The target is immunity protein 8 of a polymorphic toxin system from Actinomycetes.

Target sequence: MRAAIRWLGSLDVDDMDSWRPKEESWSVGIRLLAGPLEEPGEESFDITVCSTAWIDELIARDGIWNGRHHLIVDGFNWQRIRSYIVGHVNACQGPTWSEVAEQLSRLGYWEFENYQP

Starting nanobody, numbered sequentially along the chain: QVQLQESGGGLVQAGGSLRLSCAASGNSNFFYYVGWYRQAPGKEREFVAAINIGGNTAYADSVKGRFTISRDNAKNTVYLQMNSLKPEDTAVYYCASYSDSYWGQGTQVTVSS

Predicted starting complex, target first:
Amino acid sequence: MRAAIRWLGSLDVDDMDSWRPKEESWSVGIRLLAGPLEEPGEESFDITVCSTAWIDELIARDGIWNGRHHLIVDGFNWQRIRSYIVGHVNACQGPTWSEVAEQLSRLGYWEFENYQP
Amino acid sequence: QVQLQESGGGLVQAGGSLRLSCAASGNSNFFYYVGWYRQAPGKEREFVAAINIGGNTAYADSVKGRFTISRDNAKNTVYLQMNSLKPEDTAVYYCASYSDSYWGQGTQVTVSS
């Protein structure tokens, strides 16, 4: 079983190709909607793409930051970020959707993942 | 906004071939996924074939070996080559991309015995 990307884009940005950070410390919420290649349907996998300065601010505030579901990058480049995510999705495979979704959850917060704030 | 246009349907004898086209304009999501679905009168819509951006394909068991999905990125078009057609392939065929879940009018395929 393989994954199909249904949608990949920003929760906060209308045009990812033209968007640029205004400051050194920034983050962008990315939603990956993915489902089985053979069936309609989708589940969400949410990714925070961010600068190192943004992570530094979180550490300064909280002492420790668990970097799960973060892509930490040296600059915003939508084509590079998209290619990385697409490559990960295309590498996921397994006998069931749950097994494919667990692999996707290494990259993004899966809506069925047990999450505690 | 994505707009999808299906074409290439028609009347064909059993054992014949047709090629369906799904052309897209103004699409940000077309490149990630295109699926073909079909619906015969009085039946549920069913999956036929799909292709994703990574070139992975899938087919319903009923069409494996007879149908081939492909993509022409230069024309922003996905094709469904249908060979060895059977009367049970008679249906309206729809292409779909993602998120705004657009179903066009479809294209009728009729296979006579």

The structures and binding effects described here are model predictions, and none is an experimental finding.

The binder's N29, in CDR1, has no steady target contact, while A58, in CDR2, rests against target L37 and E38. Do N29V and A58W together reduce the predicted affinity?

Yes, it seems to decrease, and the model cannot place the binder with confidence. Tryptophan may be too bulky for the alanine's spot, though neither mutation is tested alone. The starting design remains the parent sequence.

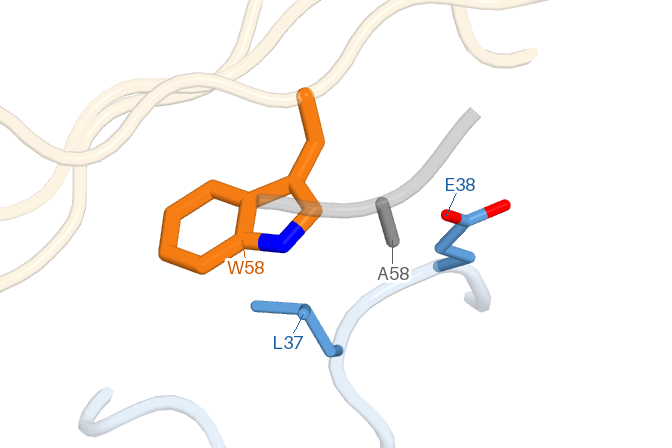
A58W beside target L37 and E38, with the old side chain gray, the new one orange and target residues blue. Throughout, dashed lines are the polar contacts of just the one model drawn; some don't hold up in repeat predictions, and the text doesn't count them.

In CDR2, N52 hydrogen-bonds to the backbone of target A3 and lies against L37, while N56 grazes target R2, L37 and N90. Will the target be bound less tightly after N52T and N56F?

No, more tightly, the model predicts. T52 only brushes target A4 and L37, but F56 settles against target R2 and N90. Binder W103 gains target P40, while binder A50 loses target L37. The new ring may outweigh the lost hydrogen bond, but the credit belongs to the pair. Both mutations enter the parent sequence.

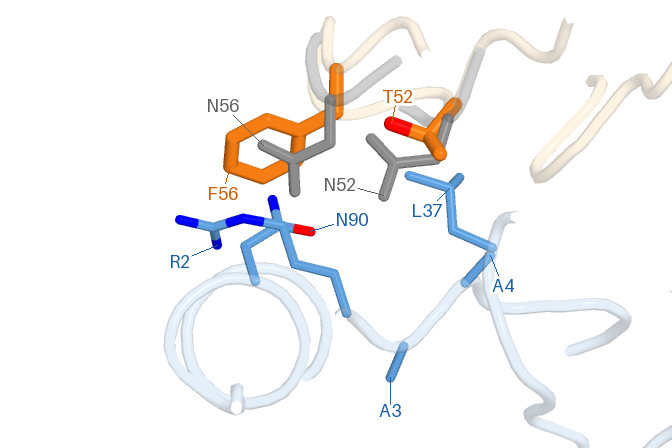
N52T and N56F with target R2, A3, A4, L37 and N90.

F30, in CDR1, has no lasting contact with the target. Would you say F30Y pushes the predicted affinity up or down?

Down. Y30 touches and hydrogen-bonds to target W7, and binder N29 and T52 gain target L8 and A4, respectively. However, binder Y33 loses its hold on target L37, and Y37 loses target P40. The new bond may come with a shift that costs more than it earns. F30 stays.

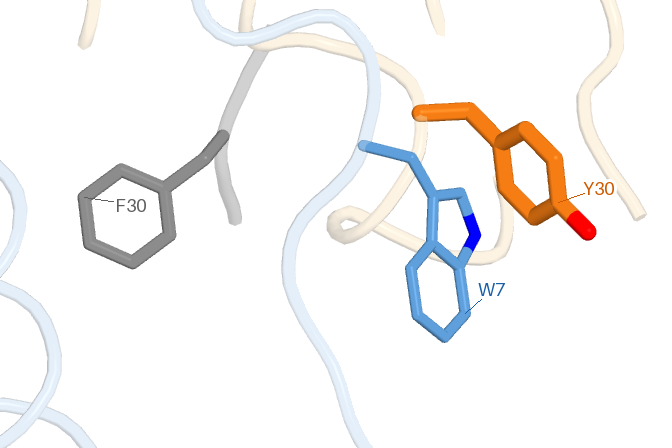
F30Y with target W7, the old binder laid onto the new pose.

Could you tell me whether F30W, a larger ring at that same noncontacting position, improves the predicted affinity?

No, it is about steady. W30 finds no regular partner on the target either, so the bigger ring seems tolerated without adding anything. The parent sequence keeps F30.

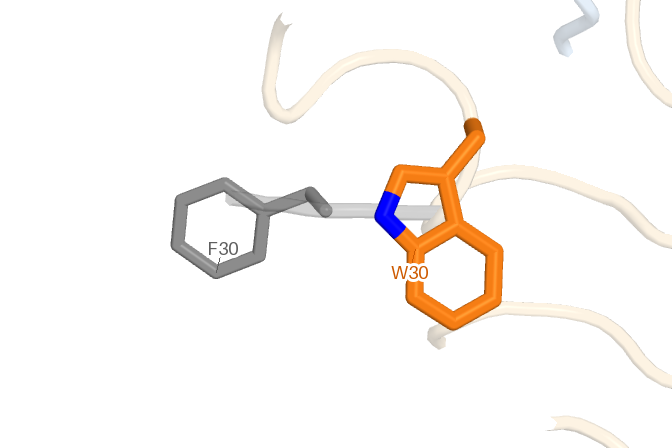
F30W, the old binder laid onto the new pose, with no target residue close enough to draw.

The binder's T52 sits lightly against target A4 and L37. Does T52W reduce the computed affinity?

Yes, it seems to fall sharply, and no reliable pose emerges. A gap that takes asparagine or threonine probably has no room for tryptophan. T52 stays.

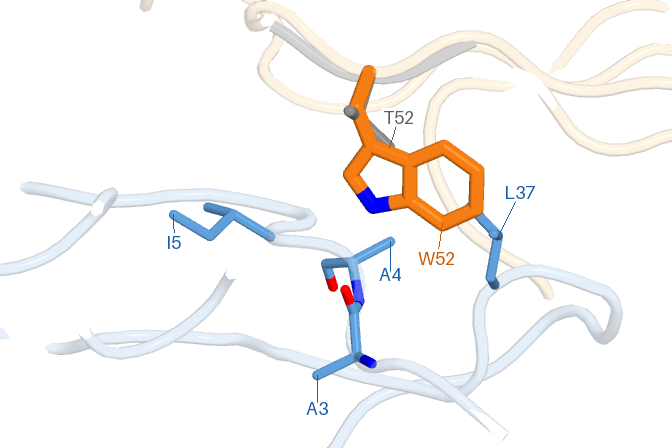
T52W with target A3, A4, I5 and L37, the variant laid onto the earlier design's pose.

Y32, in CDR1, nestles against target I5, L8 and R82, and F56 against target R2 and N90. Will the target be bound less tightly after Y32I and F56D?

Yes, far less tightly in the prediction, with the binder's placement uncertain. Two aromatic faces disappear at once, and either loss could be responsible. Neither mutation is kept.

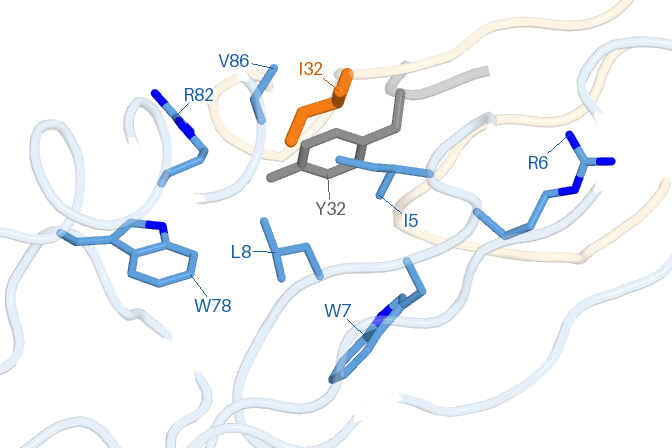
Y32I with target I5, R6, W7, L8, W78, R82 and V86.

I53, in CDR2, just reaches V86 on a target helix. In your opinion, does I53L move the modelled affinity up or down?

Neither direction, it seems. L53 makes no consistent contact, which suggests that the light touch on V86 contributes little. The parent sequence is unchanged.

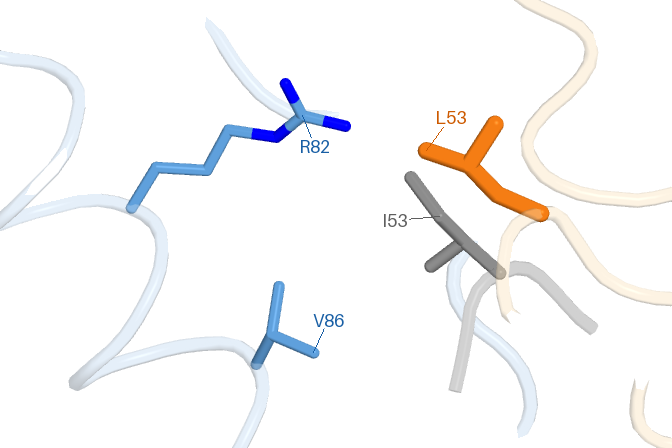
I53L with target R82 and V86.

Would you tell me whether F30R, which swaps the noncontacting CDR1 ring for a positive charge, improves the predicted affinity?

No, it drops steeply, and the model settles on no trustworthy complex. The ring may support the loop's shape, or arginine may be repelled by nearby target R6 and R82. F30 is retained.

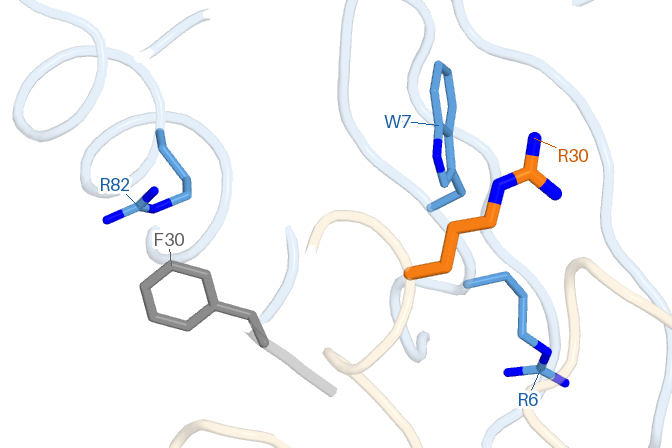
F30R with target R6, W7 and R82, the variant laid onto the earlier design's pose.

F30I keeps this position hydrophobic, again replacing a ring with no steady target contact. Does it reduce the predicted affinity?

Yes, it seems to decrease greatly, again without a dependable pose. Charge alone therefore cannot explain the position's sensitivity. Contacts do not explain it either, but all three aromatic residues preserve a pose, so a flat ring may help organize CDR1. The mutation is dropped.

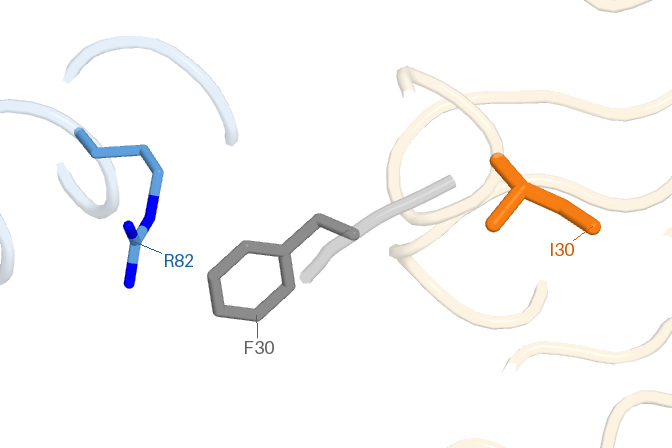
F30I with target R82, the variant laid onto the earlier design's pose.

Y32 lies against target I5, L8 and R82, whereas Y102, in CDR3, has no regular contact. Will the target be bound less tightly after Y32L and Y102F?

Yes, much less tightly, according to the model, which cannot position the binder reliably. Y102F is a mild change, so suspicion falls on Y32L. Tyrosine can cover both hydrophobic side chains and an arginine in a way leucine or isoleucine may not, although position 32 is never mutated alone. Both tyrosines stay.

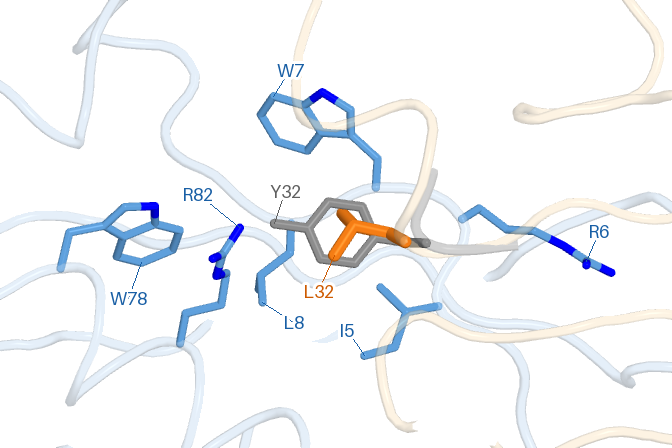
Y32L with target I5, R6, W7, L8, W78 and R82.

G54, in CDR2, skims N90 on a target helix. I'd welcome your view: does G54S push the predicted affinity up or down?

Up. S54 forms a hydrogen bond with target N90. A small hydroxyl side chain probably suits this polar amide, reaching it without crowding. G54S joins the parent sequence.

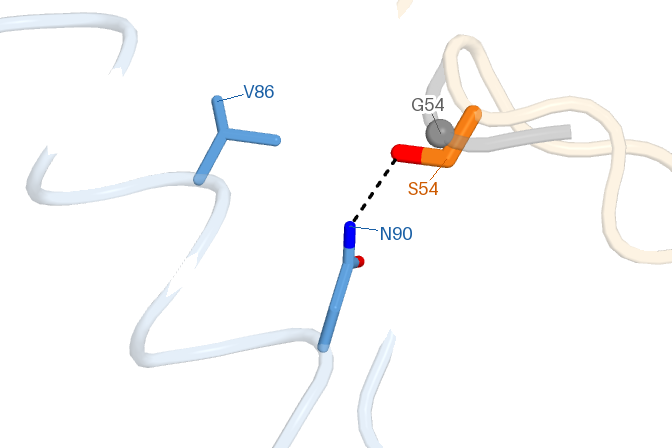
G54S with target V86 and N90.

Y33, in CDR1, contacts target A4, R6 and L37 and hydrogen-bonds to the L37 backbone. Can you tell me whether Y33F improves the computed affinity?

No, it drops heavily, and the pose becomes uncertain. Only the hydroxyl is removed, which suggests that this group anchors the ring through the backbone hydrogen bond. Y33 is kept.

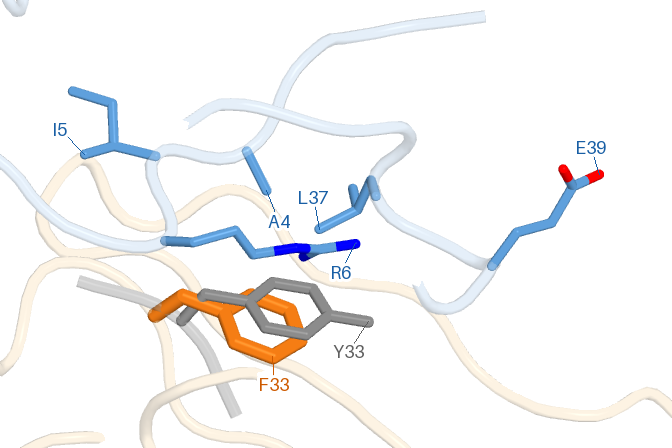
Y33F with target A4, I5, R6, L37 and E39.

V34, in CDR1, makes no steady contact with the target. Does V34M reduce the predicted affinity?

No, it seems to increase greatly, although M34 has no steady contact either. Binder N29, F30 and T52 gain target L8, W7 and A4, respectively, while binder Y33, Y37 and F47 lose their packing against target L37, P40 and E38. This position usually faces a nanobody's core, so methionine may reshape CDR1 from beneath. The contacts alone do not account for so large a gain. V34M is carried forward.

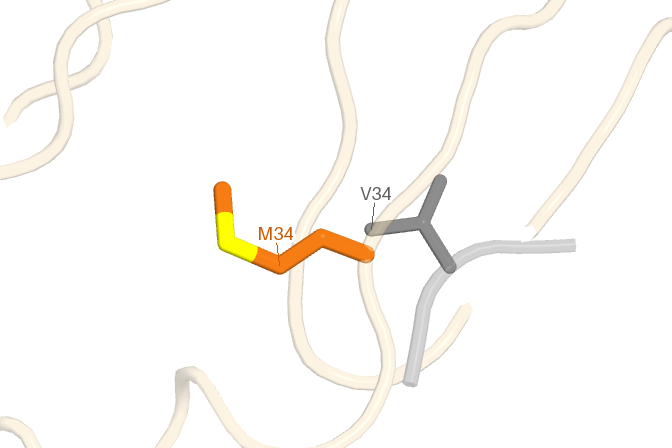
V34M, with no target residue close enough to draw.

In CDR3, Y98 touches target R6, W7, L33 and E42 and hydrogen-bonds to E42, while S99 grazes target R6. Will the target be bound less tightly after Y98M and S99W?

No, it is predicted to be bound more tightly. M98 keeps only target W7, but W99 spreads across target R6, E38, E39 and P40. Binder Y33 regains target L37, and T52 loses target A4. A broad indole suits arginine and proline surfaces and may repay the tyrosine's lost contacts, though the two effects cannot be separated. Both mutations pass into the parent sequence.

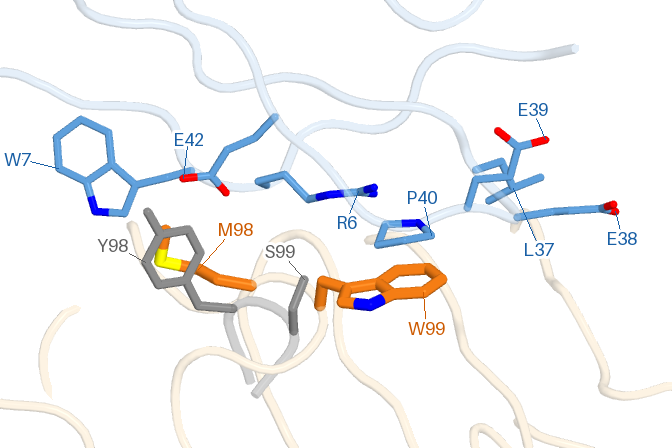
Y98M and S99W with target R6, W7, L37, E38, E39, P40 and E42.

Y33 holds target A4, R6 and L37, including the backbone hydrogen bond, and S54 bonds to target N90. Do you think Y33K and S54Y push the modelled affinity up or down?

Far down, with no convincing pose. Lysine would put a positive charge near target R6, and tyrosine may crowd target N90. Either could do the damage, and both mutations are discarded.

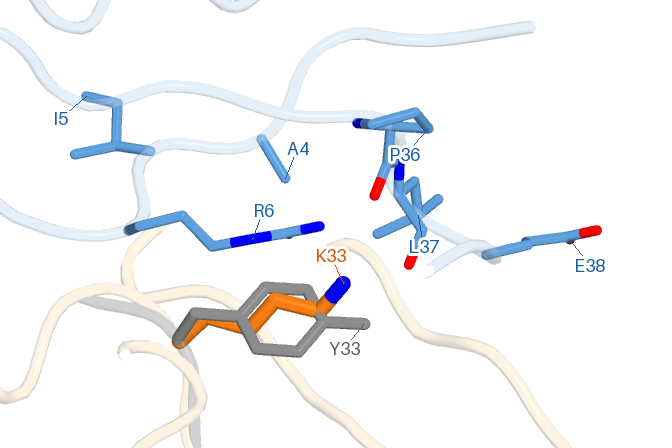
Y33K with target A4, I5, R6, P36, L37 and E38, the variant laid onto the earlier design's pose.

I'd be obliged to know whether Y33I, replacing the ring that contacts target A4, R6 and L37 and bonds to the L37 backbone, improves the predicted affinity.

No, it drops. I33 touches only target R6, while binder M98 picks up target R6 and W99 picks up target L37. Like phenylalanine, isoleucine cannot supply the side-chain hydrogen bond. CDR3 may partly compensate, which could explain why a pose survives in this parent sequence. Y33 stays.

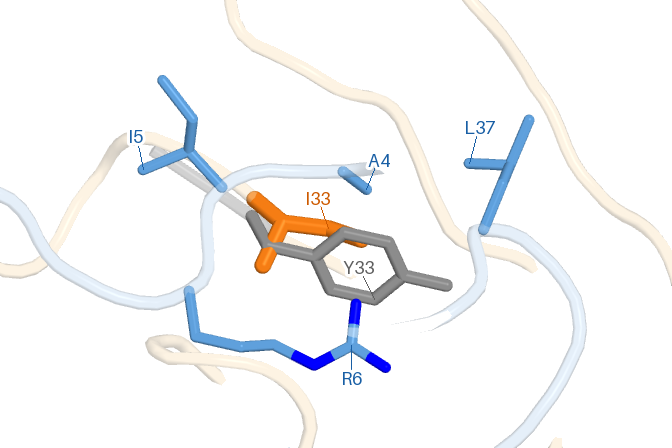
Y33I with target A4, I5, R6 and L37.

The best design carries V34M, N52T, G54S, N56F, Y98M and S99W. It has a confidently modelled interface and is predicted to bind far better than the starting nanobody.

Its sequence: QVQLQESGGGLVQAGGSLRLSCAASGNSNFFYYMGWYRQAPGKEREFVAAITISGFTAYADSVKGRFTISRDNAKNTVYLQMNSLKPEDTAVYYCASMWDSYWGQGTQVTVSS

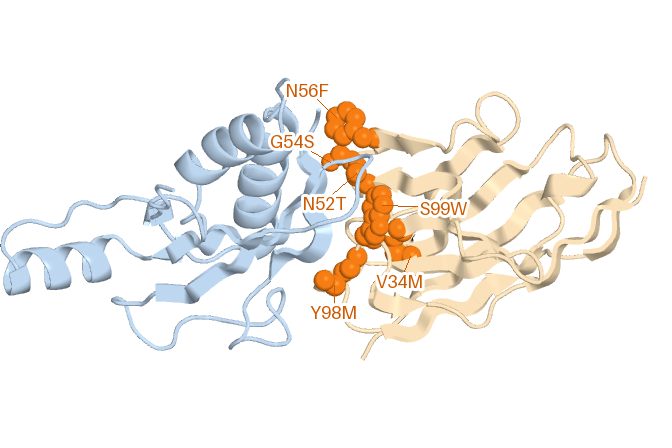
The whole final complex, with the target pale blue, the binder pale orange and the side chains that differ from the start as orange spheres.

What, then, does this target want from a binder?

The predictions favor aromatic side chains along the target's strand from A4 to L8 and its loop from L37 to P40. Binder Y32 covers target I5, L8 and R82, and Y33, with the clearest evidence, supplies both a ring and a hydrogen bond to the target's L37 backbone. Behind them, methionine is favored at 34. Position 30 does best with phenylalanine or tryptophan, and F30 ends up against target W7.

In CDR2, the predictions favor a small hydrogen-bonding serine at 54 for target N90, and compact T52 paired with F56, whose ring covers target R2, L37 and N90. In CDR3, they favor M98 against target W7 together with W99 across target R6 and E38 to P40.

They argue against replacing Y33, putting arginine, isoleucine or tyrosine at 30, or placing tryptophan at 52. Aliphatic residues at 32 and bulky ones at 54 or 58 also look risky, though that evidence comes only from paired mutations.